Designing an antibody Fv against Shewanella TusB

The target is the sulfurtransferase complex subunit TusB from Shewanella: MILHLIKDTPANSSALNTCLRYARKQTDSILLSGNAVNCLLQAEVLAHLADYKIYVSQEDVAARGLTRFLKQIEQVNYSEFVALSLKYDKVISW

The starting Fv, numbered sequentially along each of VH and VL, is: VH: EVQLVESGGGLVQPGGSLRLSCAASGFTISKYLMHWVRQAPGKGLEWVASISAKNDDTSYADSVKGRFTISADTSKNTAYLQMNSLRAEDTAVYYCARRRQPLFTTLGYNALLYWGQGTLVTVSS VL: DIQMTQSPSSLSASVGDRVTITCRASQSIGVFLAWYQQKPGSAPSLLIYSATKLQSGVPSRFSGSRSGTDFTLTISSLQPEDFATYYCQQNQLSWVFTFGQGTKVEIK

Predicted starting complex, target first:
Amino acid sequence: MILHLIKDTPANSSALNTCLRYARKQTDSILLSGNAVNCLLQAEVLAHLADYKIYVSQEDVAARGLTRFLKQIEQVNYSEFVALSLKYDKVISW
Amino acid sequence: EVQLVESGGGLVQPGGSLRLSCAASGFTISKYLMHWVRQAPGKGLEWVASISAKNDDTSYADSVKGRFTISADTSKNTAYLQMNSLRAEDTAVYYCARRRQPLFTTLGYNALLYWGQGTLVTVSS
Amino acid sequence: DIQMTQSPSSLSASVGDRVTITCRASQSIGVFLAWYQQKPGSAPSLLIYSATKLQSGVPSRFSGSRSGTDFTLTISSLQPEDFATYYCQQNQLSWVFTFGQGTKVEIK
């Protein structure tokens, strides 16, 4: 079980696409933080994530004014992130 | 077994009020989005309102904003629709429905899997 | 708000026919679309979720597909129990949910 971290995805970045080639839908989860949380406003990006369990950083979502737009995605603060990471065999940053 | 049972429908005059109830069993409503969907006689389905009882977040269709209030009582495992300032065009069967998957699961599962039997609201003079 | 334009509004078909119903979204909704069947006097029932995924217990003659903002429900070989009204629904994360107008499938 792997927790995949995606922090900052600049325009045309392959980090999300590369992550999705390796992420397993049944066992792995994806956490978005930093500027990567903005990608979740795009319906086509959400389509690629539709079958995954995803989390977002509460702090990064709030800092960008996105809290109400991402209500259906589990928002985790830093201490919840630490607890979450302990549930997985590995944490991989992309 | 998941069940949703609506009640509280009836005949009411224009400008009147009704409160609909959706008693849920077989699951905990605080874990799911709950919805009201209506269907006027001989017409299609219209989404009315949604609630997350966990964080008390709500959303409404433009046609009912300011007149209808969705709420939930987690201790009774029941969702409600308070309907005020009723109009003839509010005449419909009102269904309670539940999201397929719990909150905070995969994104692609927002579909409405469980539906109640519906309760009829008739707004007529 | 996202508008869902469903067509046709009605059709007549015979048992064994291939039936196709379409729904067009006014903007991109990704894969966040469901299809429902409703028989007279009953609540709707879920057929397809996430545009293409078959709900458990639904016969495999039902399928969903997507091309951009165009969504299609197909019944490969119509059965007597399939005479009903069908609705699409967009269910994007915005918490505003929109149904198509419905398609009534009648016996020819």

All structures and binding effects here are model predictions, and experiments might show something different.

Trial 1. VL Phe32 to Tyr, in CDR-L1, is predicted to bind worse than the starting design, which remains the parent. Both rings rest on target Leu46, and the new hydroxyl hydrogen bonds to that residue's backbone. VH Arg99 also gains a hydrogen bond to target Gln72, but two backbone bonds disappear, from VH Gly108 to target Ala50 and from VL Leu93 to target Gln72. Making room for the hydroxyl may unsettle the neighbouring loops.

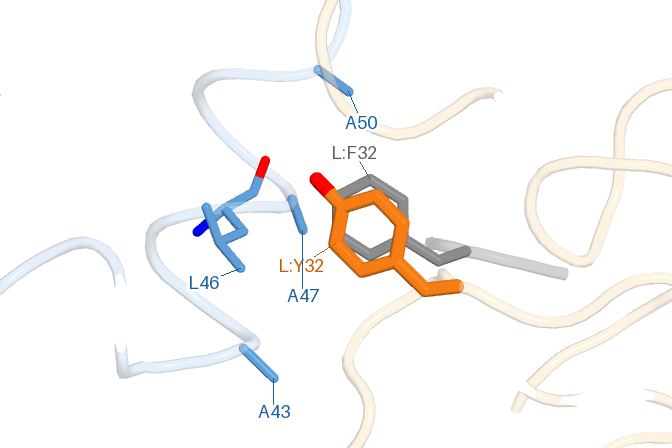
VL Phe32 to Tyr, with the old side chain gray, the new one orange, and target Ala43, Leu46, Ala47 and Ala50 blue. Dashes in these pictures mark polar contacts in a single prediction; the description keeps to bonds found in a majority of the models.

Trial 2. With VH Leu33 to Ala, in CDR-H1, computed binding stays about the same, and the parent is kept. The leucine only grazes target Gln72, and alanine makes no lasting contact. A hydrogen bond appears between VH Tyr109 and target Asp51 without a net benefit. The leucine seems to contribute little to the interface.

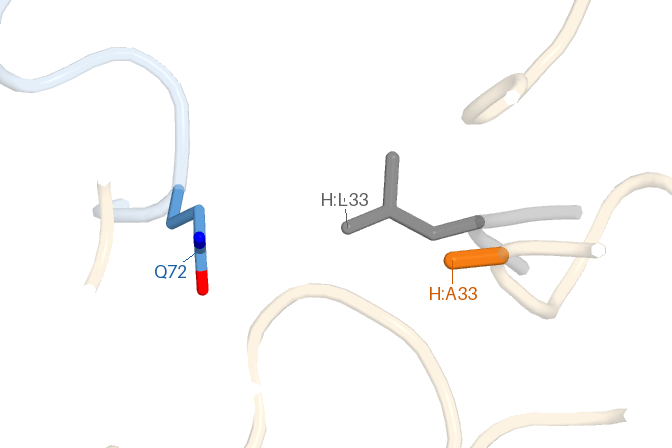
VH Leu33 to Ala, beside target Gln72.

Trial 3. VH Asp57 to Arg, in CDR-H2, has a negative predicted effect and is dropped. Either side chain lies against target Lys71, so the replacement puts a positive charge where a negative one faced the lysine. That probably outweighs the contacts gained elsewhere, a hydrogen bond from VH Tyr109 to target Asp51 and packing of VL Phe32 against target Ala47.

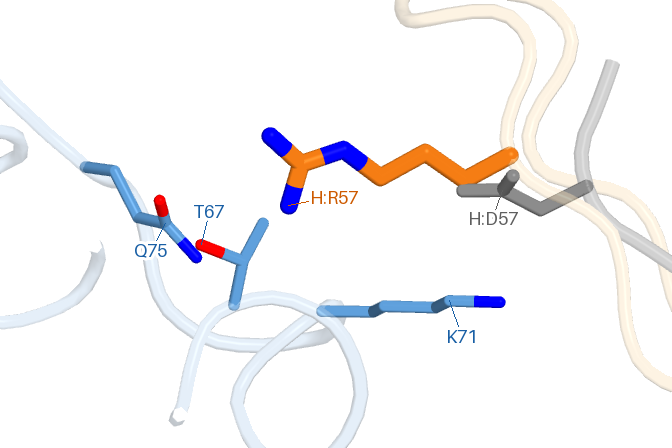
VH Asp57 to Arg, with target Thr67, Lys71 and Gln75.

Trial 4. On changing VL Gly30 to Arg, in CDR-L1, computed binding goes down sharply, so glycine stays. In the parent it sits just within reach of target Ala43, Glu44 and Ala47. The variant cannot be placed reliably on the target, leaving no new contacts to interpret. An arginine near a glutamate looks attractive, but the loop may pass too close to this helix to admit a long side chain.

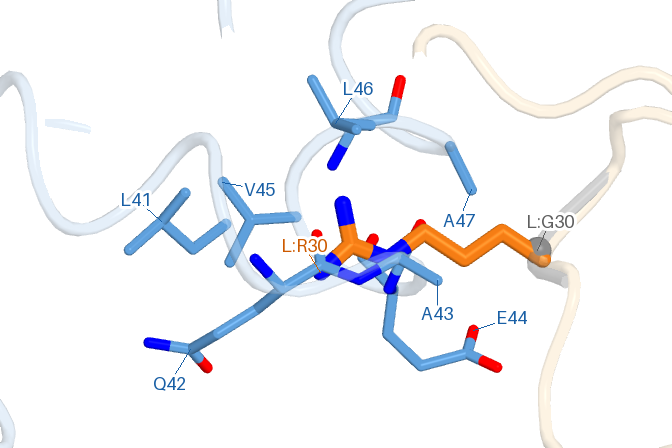
VL Gly30 to Arg, overlaid on the parent's pose beside target residues Leu41 through Ala47.

Trial 5. VL Trp95 to Tyr, in CDR-L3, leaves predicted binding essentially unchanged and is not adopted. Tryptophan lies against target Gln72, while tyrosine touches both Gln72 and Lys71. Either aromatic ring apparently serves to cover this part of the target loop.

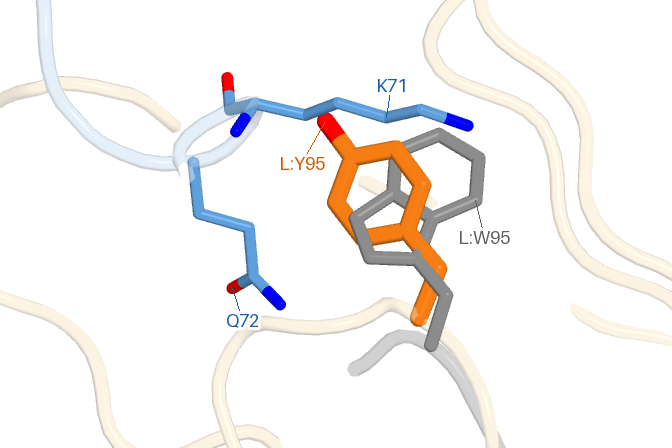
VL Trp95 to Tyr, with target Lys71 and Gln72.

Trial 6. The predicted effect of VH Thr106 to Phe, in CDR-H3, is roughly neutral, and the parent keeps threonine. The ring meets the same target residues, Asp51 and Tyr52, while VL Leu93 loses its backbone hydrogen bond to target Gln72. There seems to be room for bulk here, but little reward for it.

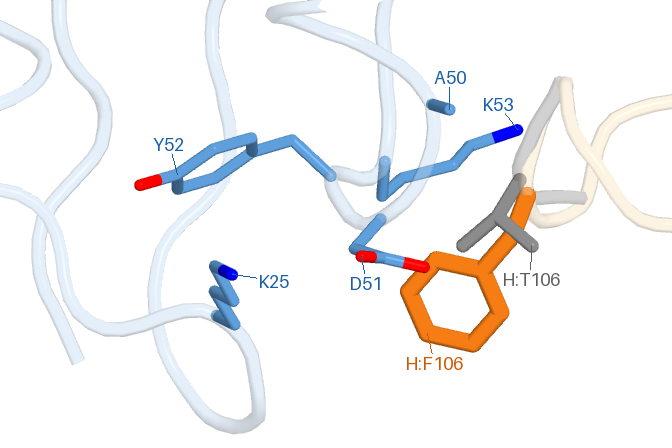
VH Thr106 to Phe, with target Lys25, Ala50, Asp51, Tyr52 and Lys53.

Trial 7. With VL Gln92 to Leu, in CDR-L3, the modelled interface improves, and this variant becomes the parent. Glutamine only brushes target Ala43 and Gln72. Leucine packs against that alanine and makes a backbone hydrogen bond to target Gln72, as VL Leu93 gives up its own. VL Phe32 also extends its contact to target Ala47 and Ala50. A nonpolar side chain plausibly suits this alanine-rich helical surface better than an amide, which is costly to strip of water.

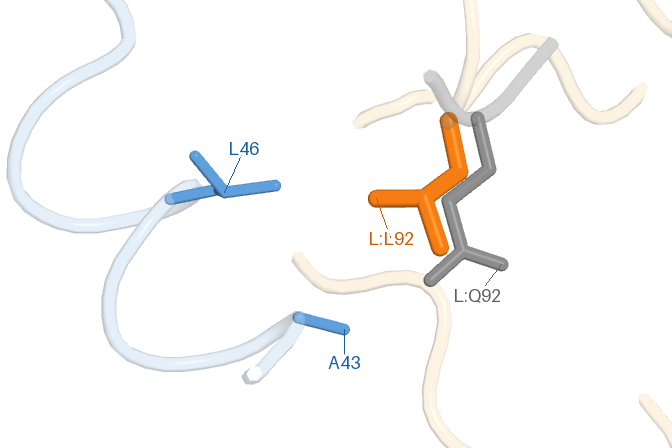
VL Gln92 to Leu, with target Ala43 and Leu46.

Trial 8. VL Ser28 to Asp, in CDR-L1, sends computed binding down and is discarded. Serine hydrogen bonds to target Glu44. Aspartate touches target Ala43 but loses that bond and brings its carboxylate close to the glutamate's. Trading a hydrogen bond for charge repulsion is the likely cost.

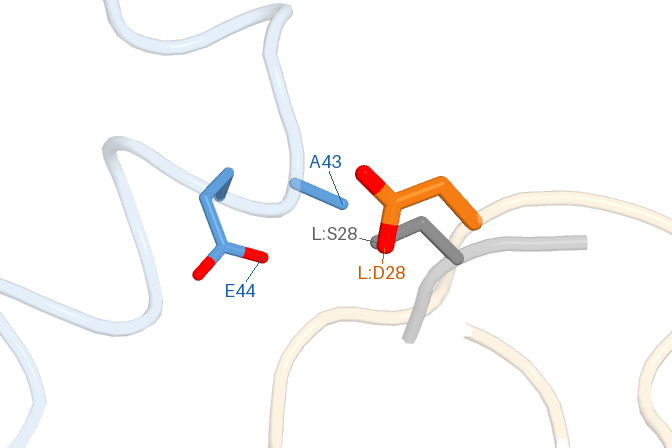
VL Ser28 to Asp, with target Ala43 and Glu44.

Trial 9. VH Thr105 to Gly, in CDR-H3, is predicted to bind better and joins VL Leu92 in the parent. Neither threonine nor glycine does more than skim target Lys53. The new contact comes two residues along, where VH Leu107 settles against target Ala50. Glycine permits backbone angles that a beta-branched residue resists, so it may help the loop seat its neighbours.

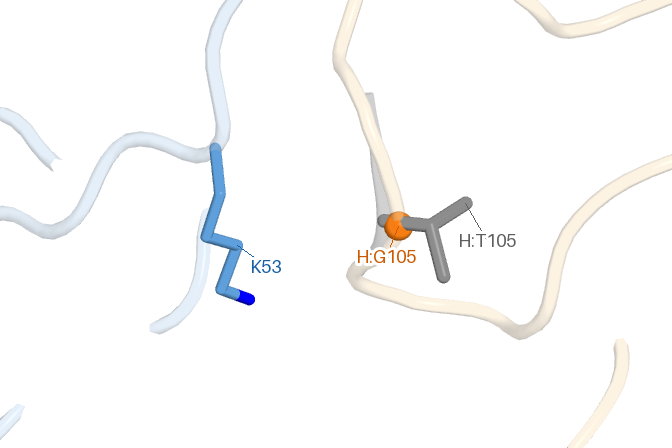
VH Thr105 to Gly, beside target Lys53.

Trial 10. After VL Val31 to Phe, in CDR-L1, the modelled interface deteriorates badly, and valine is retained. Valine fits against target Ala47, whereas the larger ring hardly engages it. VH Leu107 also shifts: it loses its packing against target Leu49 and Ala50, touches Gln72, and moves its main-chain hydrogen bond from target Tyr52 to Ala50. This suggests that extra bulk beside the helix disturbs the seating of CDR-H3 as well.

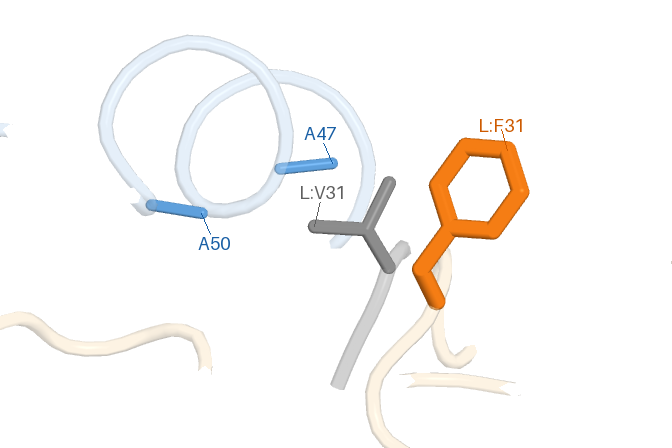
VL Val31 to Phe, with target Ala47 and Ala50.

Trial 11. VL Phe32 to Asn has a strongly negative predicted effect, and the parent stands. The phenyl ring spans target Leu46, Ala47 and Ala50, while the asparagine variant finds no dependable binding pose. A small polar amide presumably cannot cover this nonpolar patch. Together with the tyrosine result, this points to a preference for a large, wholly hydrophobic side chain.

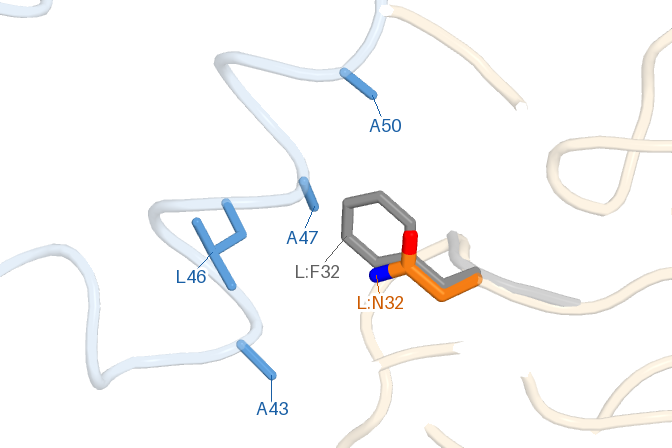
VL Phe32 to Asn, overlaid on the parent's pose with target Ala43, Leu46, Ala47 and Ala50.

Trial 12. VL Ser94 to Arg, in CDR-L3, is predicted to bind worse and is left behind. Serine has only marginal contact with target Gln72. The arginine variant makes a backbone hydrogen bond there, and VL Leu93 gains packing against target Leu46 and Ile73. These apparent gains do not explain the result.

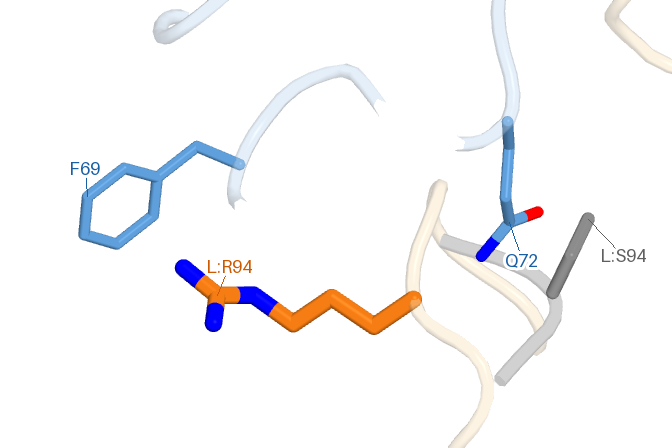
VL Ser94 to Arg, with the parent overlaid on the variant's pose near target Phe69 and Gln72.

Trial 13. With VH Phe104 to Leu, in CDR-H3, computed binding falls steeply, so the parent is unchanged. Phenylalanine lies across target Gln72, Ile73 and Glu74 and makes a backbone hydrogen bond to Lys53. Leucine keeps only the Glu74 contact. Target Tyr52 also loses its packing with VH Thr106 and its main-chain bond with VH Leu107, and a gained contact between VH Asp57 and target Lys71 does not compensate. Hydrophobicity alone seems insufficient without the broad, flat ring.

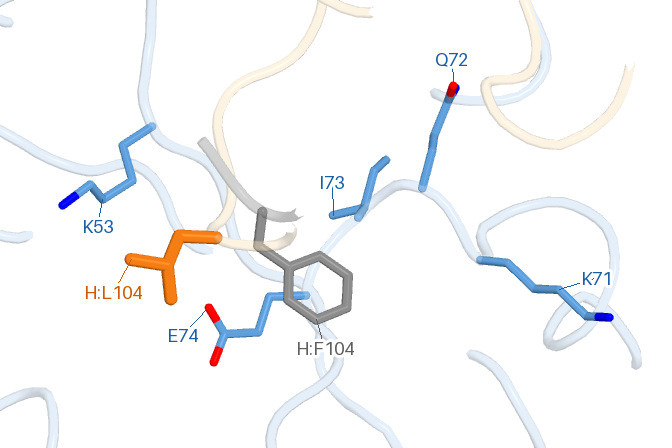
VH Phe104 to Leu, with target Lys53 and Lys71 through Glu74.

Trial 14. VH Phe104 to Ile and VH Gly105 to Ser, made together, give a design predicted to bind far worse, and neither is kept. Isoleucine retains only target Glu74, and serine lacks even glycine's faint contact with target Lys53. VH Leu107 picks up target Ile73 but loses Leu49, Ala50 and its main-chain bond to Tyr52. The two effects cannot be separated, although the pattern resembles the loss of the ring in the previous trial.

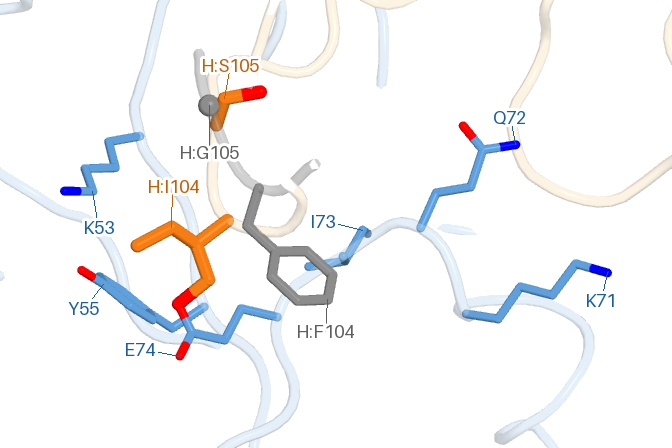
VH Phe104 to Ile and VH Gly105 to Ser, with target Lys53, Tyr55 and Lys71 through Glu74.

Trial 15. For VH Phe104 to Glu, the predicted effect is large and negative, and the replacement is rejected. Glutamate forms a salt bridge with target Lys53, but it also lies against the like-charged Glu74 and gives up the ring's contacts with Gln72 and Ile73. VH Leu107 gains target Gln72 while again losing its hold on Leu49, Ala50 and Tyr52. One ion pair apparently cannot offset the repulsion and lost packing.

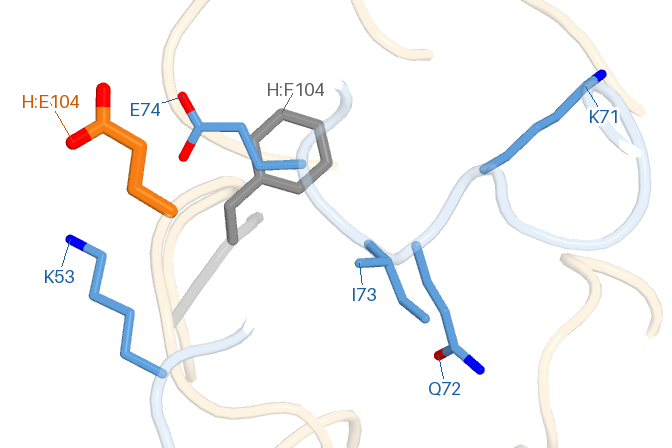
VH Phe104 to Glu, with target Lys53 and Lys71 through Glu74.

Trial 16. When VH Arg99 to Asp is combined with VH Phe104 to Tyr, both in CDR-H3, computed binding goes up, and both are carried forward. Tyrosine preserves the packing across target Gln72, Ile73 and Glu74 and the backbone bond to Lys53. Neither residue at VH position 99 makes a steady target contact. Elsewhere, target Lys71 gains packing from VH Asp57 and a backbone hydrogen bond from VH Thr58, and VH Leu107 reaches target Ile73, while VL Phe32 loses target Ala47. The benefit may come from a subtle reseating of VH, but it cannot be assigned to either replacement alone.

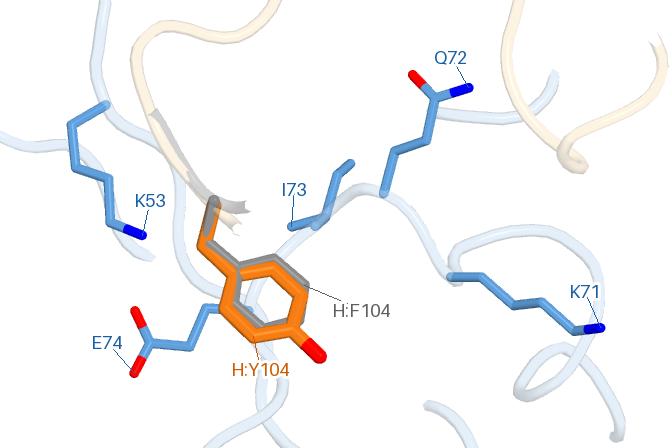
VH Phe104 to Tyr, with target Lys53 and Lys71 through Glu74.

The best design is that of trial 16, carrying VL Gln92 to Leu, VH Thr105 to Gly, VH Arg99 to Asp and VH Phe104 to Tyr. It is predicted to bind far better than the starting Fv, and its interface is modelled with confidence.

Its sequence is: VH: EVQLVESGGGLVQPGGSLRLSCAASGFTISKYLMHWVRQAPGKGLEWVASISAKNDDTSYADSVKGRFTISADTSKNTAYLQMNSLRAEDTAVYYCARDRQPLYGTLGYNALLYWGQGTLVTVSS VL: DIQMTQSPSSLSASVGDRVTITCRASQSIGVFLAWYQQKPGSAPSLLIYSATKLQSGVPSRFSGSRSGTDFTLTISSLQPEDFATYYCQQNLLSWVFTFGQGTKVEIK

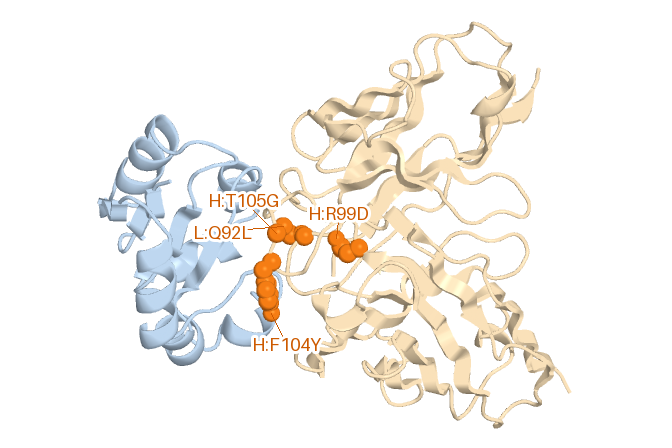
The whole final complex, with the target pale blue, the Fv pale orange, and side chains that differ from the start as orange spheres.

Against TusB, the predictions favor a binder that covers both the helical surface from target Ala43 to Ala50 and the loop from Lys71 to Glu74. CDR-H3 bridges the two, with an aromatic ring at VH position 104 lying over target Gln72 to Glu74, and VH Leu107 nestled among target Leu46, Leu49, Ala50, Ile54 and Ile73. Main-chain bonds from VH Leu107 and Gly108 fasten the loop to target Tyr52 and Ala50, and glycine is preferred to threonine at VH position 105. Along the helix, the models favor nonpolar side chains of fitting size: VL Val31, Phe32 and Leu92, with VL Leu93 alongside. Either tryptophan or tyrosine serves at VL position 95.

Around this core, the favored design has complementary polar partners: VL Ser28 and framework Arg66 for target Glu44, VL Lys53 and VH Tyr109 for target Asp51, and VH Asp57 and Thr58 for target Lys71. The predictions argue against like charges facing target Glu44 or Lys71, bulky replacements at VL positions 30 and 31, polar groups at VL position 32, arginine at VL position 94, and loss of the aromatic ring at VH position 104.